# Side-chain changes in a nanobody directed at an actinomycete STAS domain

The target was a STAS domain-containing protein from Actinomycetes: MSEPFPPPQAELCSVRRERQAVRLRGDIDLVNAAEIADRLVAEVEAGAWHLDLSEVDYCGVAGLRALLAACDALRARGGTLRLTCSPSVLRALEICELNRAGLELVAADPAGGEEAGW

The starting binder was a 124-residue nanobody (VHH): QVQLVESGGGLVQTGDSLRLSCAASGRTDRILTMGWFRQAPGKERELVAAITTIGGKTYYADFAKGRFTISRDNAKNMLYLRMSSLKPEDTAVYYCAASRTTSGMDDAEAYKYWGQGTQVTVSS

A model of the two together, with the target as the first chain:
């Protein structure tokens, strides 16, 4: 029985294209940020304009750089990148005081409606 | 579950200054924009000024530029509107509002949370 490649670092964060959006789940940090950046830039160049980060549990500084690479790629084409952000991504953006032209932020809705009306 | 409570309204004379305050409480960690809107009798609610919670980017309605200043104290979750050179046409109920997005800063429909309002009356 042959073994597949070792799990790629992208298993820390899955990436799926869903129409004009790209959904990420998991962690983005130094070990996978370059691969994530390349993928997001490619998706933006292929027409995506929305990154759904609502299920991103951790985003380090390298992860923020990957998101900014996608933002810059879309801005070069005249567009604005929308980020739907988990609390962890929002904290990272806040700590770095990030204010980049061509970036729109949306706070993710609470999963499962746990905060709704209670 | 965000509560917004305005204060600082009242009756003033033309030319006076006034500072409105808005205290935000509850689950404020997801608020990305805060703003002041106003509504005069028989008119639609209109943006006065807005500010983002990350990066502090401001937006002002044309009538407010040069006379009004929006600011925020992140540590206290307070939003302020300093109004100077007040005119009778500034008479309105002023509302504090909050949004979970940085887009549509001038669009009342983008704001999910609203205070009860504070009356500002400017006499001749």
């Amino acid at each position: 029985m042959s073994e597949p490649f070792p799990p790629p670092q992208a298993e820390l964060c899955s990436v799926r294209r869903e129409r004009q959006a790209v959904r990420l789940r998991g962690d983005i940090d130094l070990v996978n940020a370059a691969e994530i950046a390349d993928r997001l830039v490619a998706e933006v160049e292929a027409g995506a304009w929305h990154l759904d980060l609502s299920e991103v549990d951790y985003c380090g500084v390298a992860g923020l750089r990957a998101l900014l690479a996608a933002c810059d790629a879309l801005r070069a084409r005249g567009g604005t990148l929308r980020l739907t952000c988990s609390p962890s991504v929002l904290r990272a953006l806040e700590i770095c005081e990030l204010n980049r032209a061509g970036l729109e932020l949306v706070a993710a809705d609470p999963a499962g409606g746990e905060e709704a009306g209670w | 579950q965000v509560q917004l409570v305005e204060s600082g309204g009242g009756l003033v004379q033309t030319g006076d200054s006034l500072r409105l305050s808005c205290a935000a409480s509850g689950r404020t960690d997801r608020i990305l924009t805060m703003g002041w809107f106003r509504q005069a009798p028989g008119k639609e609610r209109e943006l006065v000024a807005a500010i983002t919670t990350i990066g502090g980017k401001t937006y002002y309605a044309d009538f407010a530029k040069g006379r009004f200043t929006i600011s925020r104290d992140n540590a206290k979750n307070m939003l302020y509107l300093r109004m100077s050179s007040l005119k009778p046409e500034d008479t309105a109920v002023y509302y504090c509002a909050a949004s979970r997005t940085t887009s549509g800063m001038d669009d009342a429909e983008a704001y999910k949370y609203w205070g009860q309002g504070t009356q500002v009356t400017v006499s001749s």

Residues are numbered sequentially along each chain, without an antibody numbering scheme. The site centered on the target's strand from Leu103 to Ala107, along which the binder's CDR3 ran, forming backbone hydrogen bonds. CDR1 reached the strand and the neighboring helix at target Pro87 and Leu90, while CDR2 met that helix at Leu93 and Glu94.

All structures and changes in binding described here were computed, and none was measured. Each variant was built from, and compared with, the best design so far, termed the incumbent.

## 1. R100Y/S103G

R100Y/S103G was predicted to be a better binder than the starting design. Binder Tyr100 kept the backbone hydrogen bond with target Ala107, but gave up the arginine's salt bridge with Asp109 and its bond to the Ala108 backbone. Binder Gly103 only grazed target Glu104, where serine had packed. These losses do not explain the gain, although glycine may have let the loop settle more easily. Both swaps were carried forward.

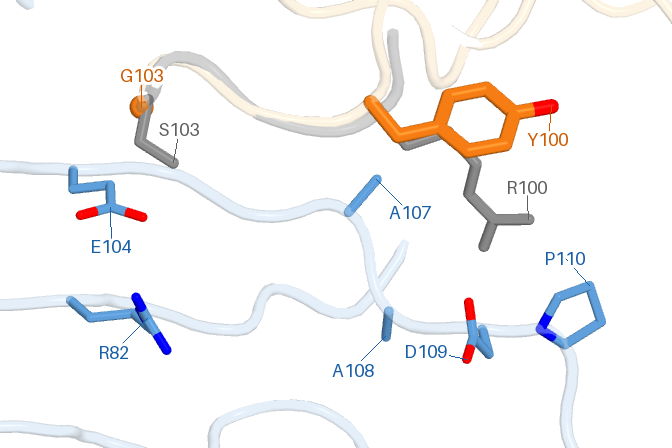
R100Y/S103G near target Glu104, Ala107 and Asp109, with old side chains in gray, new ones in orange and target residues in blue. Here and below, any dashes link polar atoms that lie close in one sampled model; only those that persist from model to model count as bonds in the text.

## 2. R30M/K57L/T101F

In this model, R30M/K57L/T101F appeared to leave the binder worse at binding the target. Binder Met30 and Phe101 spread over more target surface, but lost the hydrogen bonds to the backbones of target Ala108 and Leu105, respectively. Binder Leu57 lay against target Asn99 as lysine had, now joined by binder Ile54. The added nonpolar contact apparently did not compensate for the lost bonds.

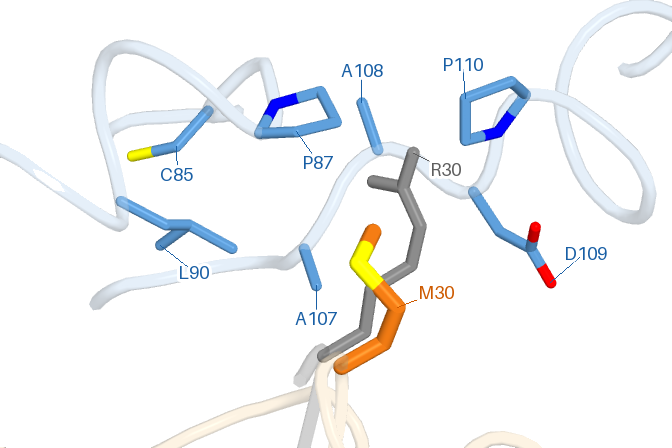
R30M beside target Leu90, Ala107, Ala108 and Pro110.

## 3. R27H/R30V/G103N

The modeled complex suggested that R27H/R30V/G103N greatly loosened binding relative to the incumbent. Binder His27 lost the salt bridge with target Glu115, and Val30 rested on target Pro110 without bonding to Ala108. Binder Asn103 packed against target Glu104, and binder Tyr100 gained contact with Val106 and Pro110. Removing both arginines beside an acidic target loop may have been costly, as may replacing the glycine.

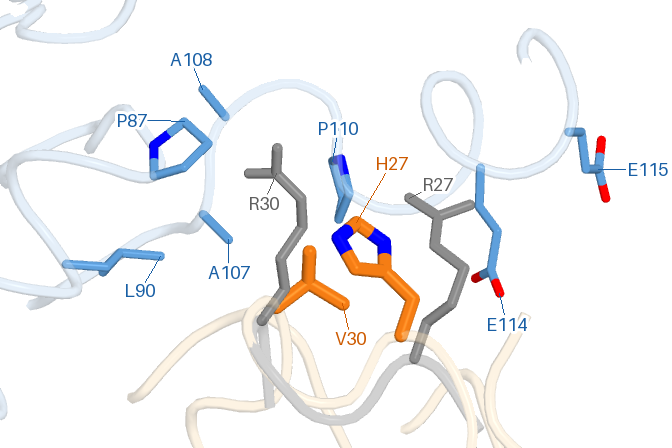
R27H and R30V near target Ala108, Pro110 and Glu115.

## 4. K57P/T101S

The K57P/T101S form was predicted to grip the target less tightly. Binder Pro57 lost contact with target Asn99, and binder Ile54 came away from target Leu93. Binder Ser101 retained a hydroxyl but bonded to target Glu104 instead of the Leu105 backbone, suggesting that threonine's methyl group had helped to orient it.

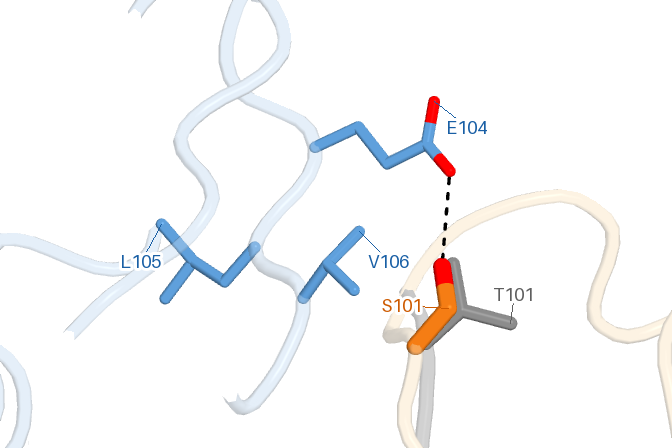
T101S beside target Glu104, Leu105 and Val106.

## 5. T101G/A110R

T101G/A110R was probably a worse binder, according to the prediction. With no side chain, binder Gly101 lost the hydrogen bond to target Leu105. Binder Arg110, replacing an alanine with no stable contact, formed a salt bridge with target Glu104 but also approached target Arg82, whose positive charge may have offset the benefit.

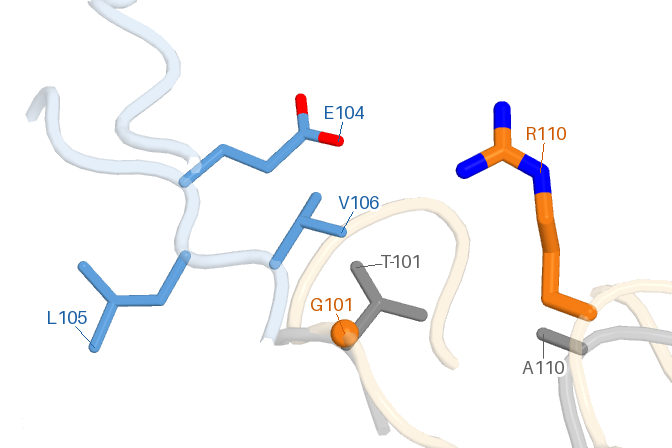
T101G/A110R at the target strand formed by Glu104, Leu105 and Val106.

## 6. L32V/I54E/T102V

L32V/I54E/T102V appeared, in the model, to leave the binder far worse at binding, with no reliable placement on the target. In the incumbent, binder Leu32 had covered target Leu90 and Leu105 through Ala107, Ile54 had met Leu93 and Glu94, and Thr102 had bonded to Leu105. Shortening the leucine, bringing a negative charge toward Glu94 and removing the hydroxyl were all plausible liabilities.

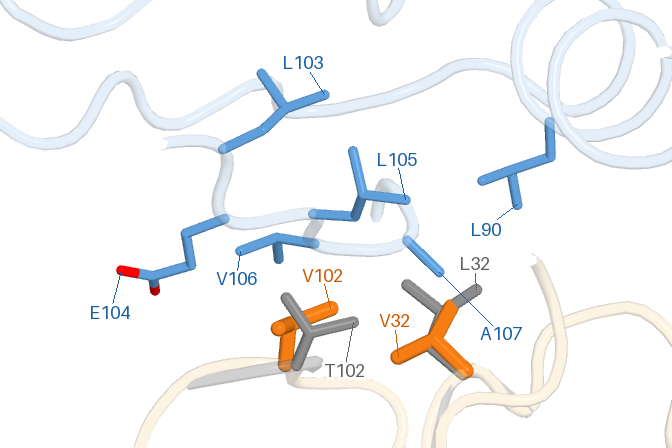
L32V and T102V, laid onto the incumbent's position, near target Leu90, Leu105 and Val106.

## 7. G55R/G103V

Modeling suggested that G55R/G103V weakened binding sharply, and the complex was too uncertain for contacts to be assigned. Binder Gly55 had only skimmed target Glu97 and Asn99, and Gly103 had skimmed Glu104. Glycine takes little room and permits unusual backbone angles, so either might have mattered for loop shape.

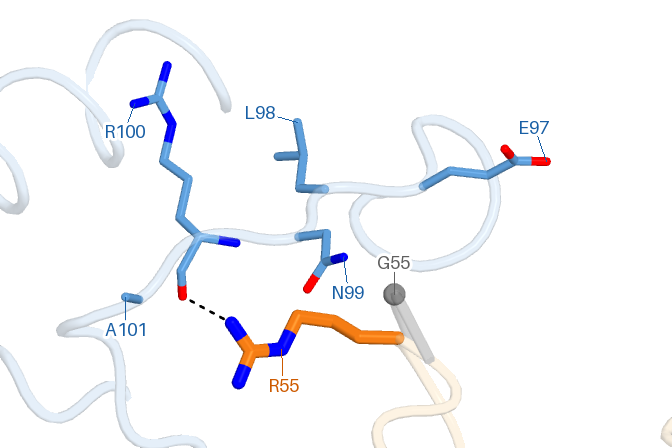
G55R near target Glu97, Leu98 and Asn99.

## 8. R27N/G55T/G103H

The R27N/G55T/G103H form was expected to hold the target far less tightly, and it found no well-defined binding position. It removed binder Arg27, the partner of target Glu115, and again replaced both glycines. The recurrence with different side chains cast suspicion on the glycine swaps without separating them.

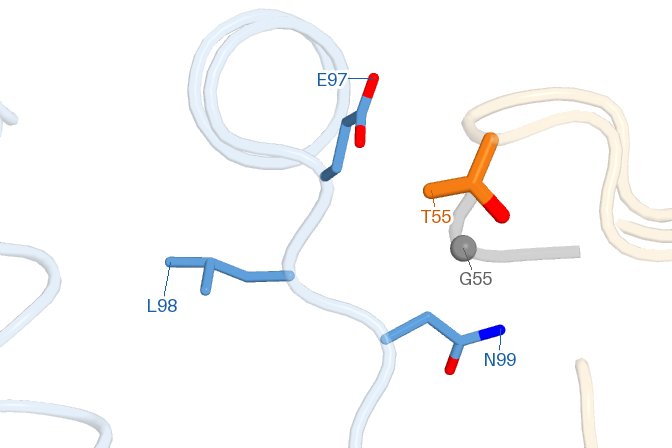
G55T near target Glu97, Leu98 and Asn99.

## 9. L32V/I54V/G55I

L32V/I54V/G55I was computed to be a much worse binder and could not be placed with confidence. All the new side chains were hydrophobic, so that property alone was evidently insufficient. The valines may have fallen short of target Leu90 and Leu93, while binder Ile55 may have crowded or strained CDR2.

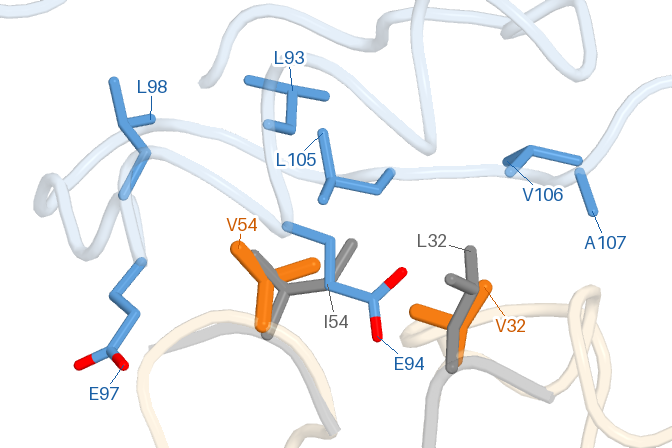
L32V and I54V, superimposed on the incumbent's position, near target Leu93, Glu94 and Leu105.

## 10. K57D/G103N

In this model, K57D/G103N left the binder far worse at binding. Binder Asp57 gained a hydrogen bond to target Asn99, and binder Asn103 both packed against and bonded to target Glu104. These contacts do not account for the decline. Losing the glycine, or reversing a charge near a target surface that includes Glu97, may have outweighed them.

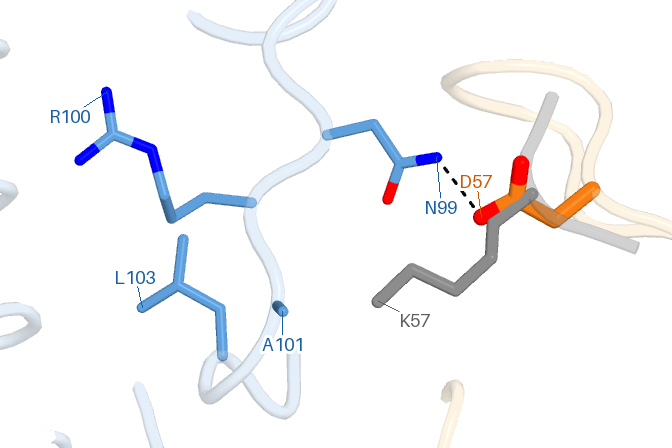
K57D beside target Asn99, Arg100 and Leu103.

## 11. R27N/D29L/K57T

The modeled complex suggested that R27N/D29L/K57T tightened binding relative to the incumbent. Binder Asn27 replaced the salt bridge to target Glu115 with a hydrogen bond and packed against target Trp118. Binder Leu29 also settled on Trp118, whereas aspartate had merely brushed Leu90, and binder Thr57 hydrogen-bonded to target Asn99.

Exchanging a carboxylate for a nonpolar side chain plausibly suited both the tryptophan ring and its acidic surroundings, although no swap was tested alone. All three were carried forward. In this new incumbent, binder Arg30 also touched target Trp118 and formed salt bridges with Asp109 and Glu115.

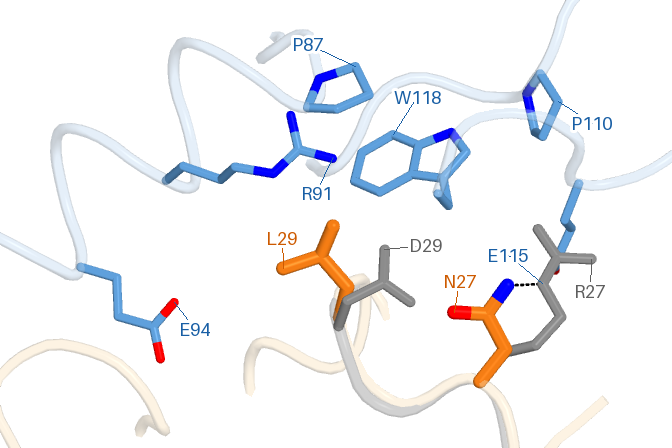
R27N and D29L near target Pro110, Glu115 and Trp118.

## 12. L29M/R30Y/G55T

The L29M/R30Y/G55T form was predicted to grip the target much less tightly. Binder Met29 and Tyr30 both lost target Trp118, and the tyrosine, though packed from Pro87 to Pro110, lacked the arginine's salt bridges and its bond to Ala108. Binder Thr55 met target Asn99. New links from binder Thr101 to target Glu104 and binder Lys112 to target Asp109 apparently could not make up the difference.

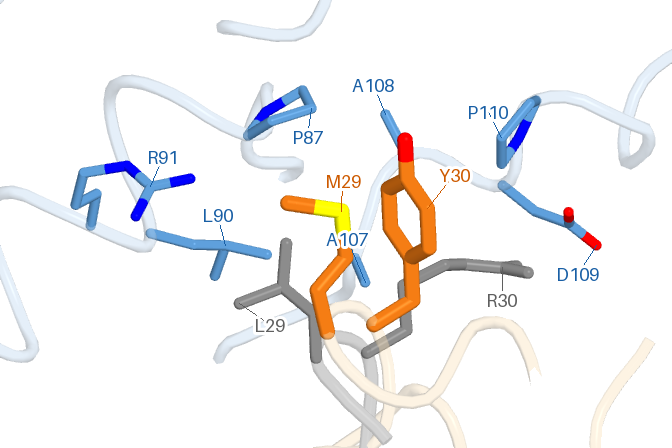
L29M and R30Y near target Pro87, Leu90, Ala108 and Asp109.

## 13. L32V/Y100S/G103K

L32V/Y100S/G103K was, by prediction, a far worse binder. Binder Val32 still reached target Leu90 but no longer the strand, and binder Thr101 lost its bond to target Leu105, although Ile54 gained contact there. Binder Ser100 preserved the backbone bond with target Ala107. Binder Lys103 lay against target Glu104 but near the like-charged Arg82. A weakened hold on the strand and charge repulsion could both have contributed.

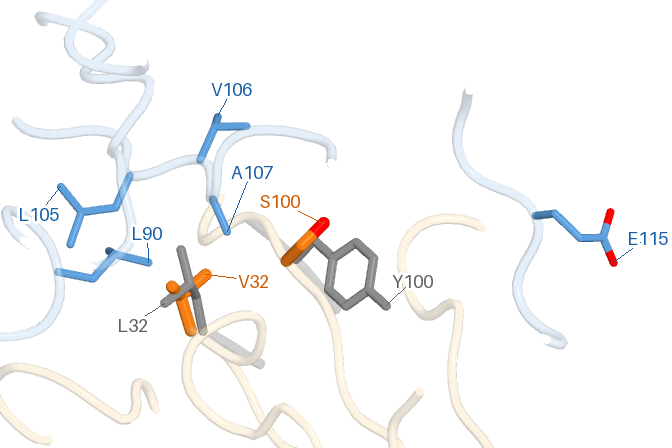
L32V and Y100S near target Leu90, Leu105, Val106 and Ala107.

## 14. L32H/G55Y/T102S

In the model, L32H/G55Y/T102S appeared to make binding far worse, and no dependable complex emerged. Binder His32 offered a polar ring to a nonpolar target patch, Tyr55 added bulk where glycine had skirted target Leu98 and Asn99, and Ser102 lacked the methyl group of a threonine that had packed against target Leu105. Any of these might have been responsible.

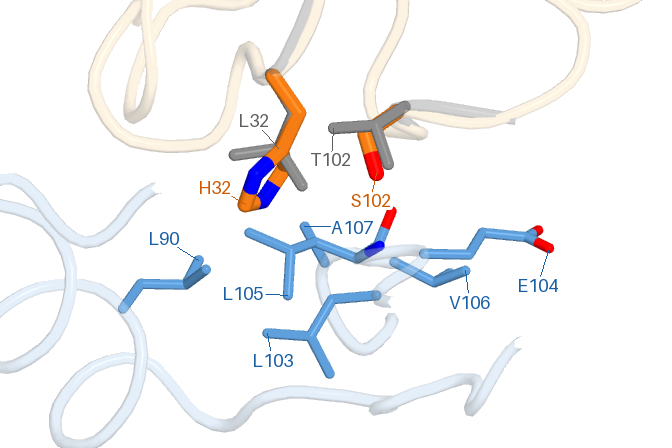
L32H and T102S, laid onto the incumbent's position, near target Leu90, Leu105 and Ala107.

## 15. T102I/G103A

Modeling suggested that T102I/G103A greatly loosened binding, leaving the binder's position unresolved. Binder Ile102 could not supply a side-chain hydrogen bond to the backbone of target Leu105, and Ala103 added a methyl group next to target Glu104. Such modest changes suggested little tolerance in this part of CDR3.

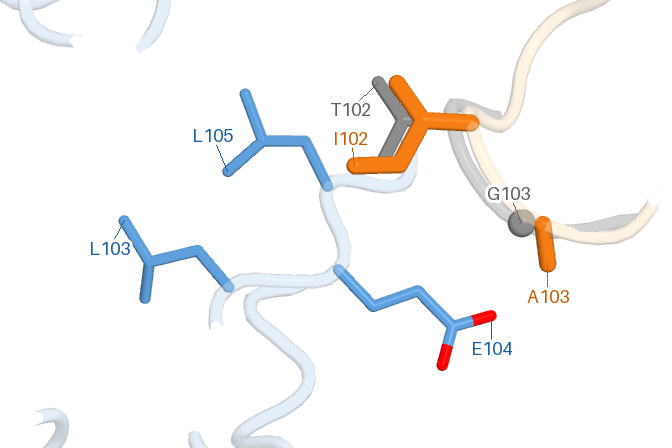
T102I/G103A beside target Leu103, Glu104 and Leu105.

## 16. I54Y/T101S/Y113R

The I54Y/T101S/Y113R form was expected to grip the target less tightly. Binder Tyr54 kept contact with target Leu93 and Glu94 and bonded to the Leu90 backbone, while binder Leu29 reached Leu90 and Gly55 bonded to target Leu98. However, binder Leu32 lost Leu90, Thr57 lost its bond to Asn99, and Ser101 lost the bond to Leu105. Binder position 113 made no stable contact before or after. The rearrangement seemed to cost more than it gained.

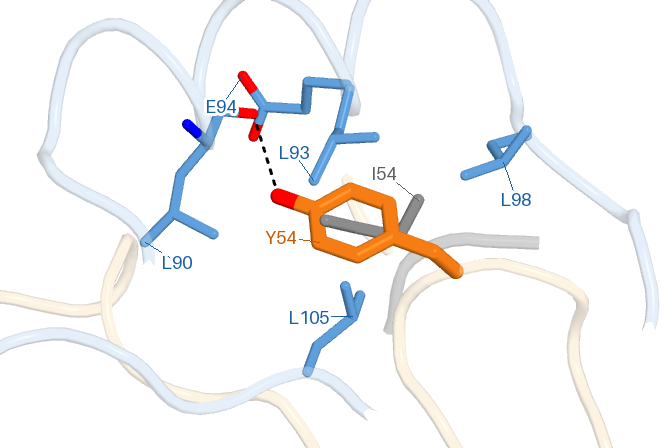
I54Y near target Leu90, Leu93 and Glu94.

## What the predictions favored at this site

The best design overall was variant 11, carrying R27N/D29L/K57T/R100Y/S103G: QVQLVESGGGLVQTGDSLRLSCAASGNTLRILTMGWFRQAPGKERELVAAITTIGGTTYYADFAKGRFTISRDNAKNMLYLRMSSLKPEDTAVYYCAASYTTGGMDDAEAYKYWGQGTQVTVSS

It was predicted to bind far better than the starting nanobody, with moderate confidence in the modeled interface.

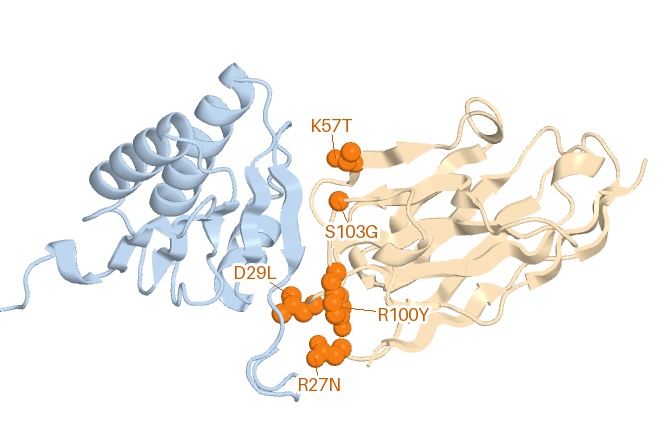
The final complex, with the target in pale blue, the binder in pale orange and side chains that differ from the start as orange spheres.

Because swaps always came in groups, preferences at single positions remain inferences. The predictions favored a CDR3 paired with the target strand, with binder Thr101 and Thr102 hydrogen-bonded to the backbone of Leu105 and the main chain of Tyr100 bonded to Ala107. They also favored hydrophobic side chains of the right reach, namely binder Leu32 between target Leu90 and the strand, and Ile54 against Leu93 and Glu94.

At the target's acidic C-terminal loop, the preferred arrangement had binder Arg30 engaging Ala108, Asp109 and Glu115, a neutral polar Asn27 beside Glu115, and a nonpolar Leu29 on Trp118. A small, uncharged hydroxyl at binder position 57 appeared to suit target Asn99.

The predictions argued against replacing binder Gly55 or Gly103, as every variant that did so fared far worse. They also discouraged shortening Leu32, altering either CDR3 threonine, removing Arg30 and placing positive charge near target Arg82. Extra contacts were generally a poor exchange for the hydrogen bonds to the target's backbone.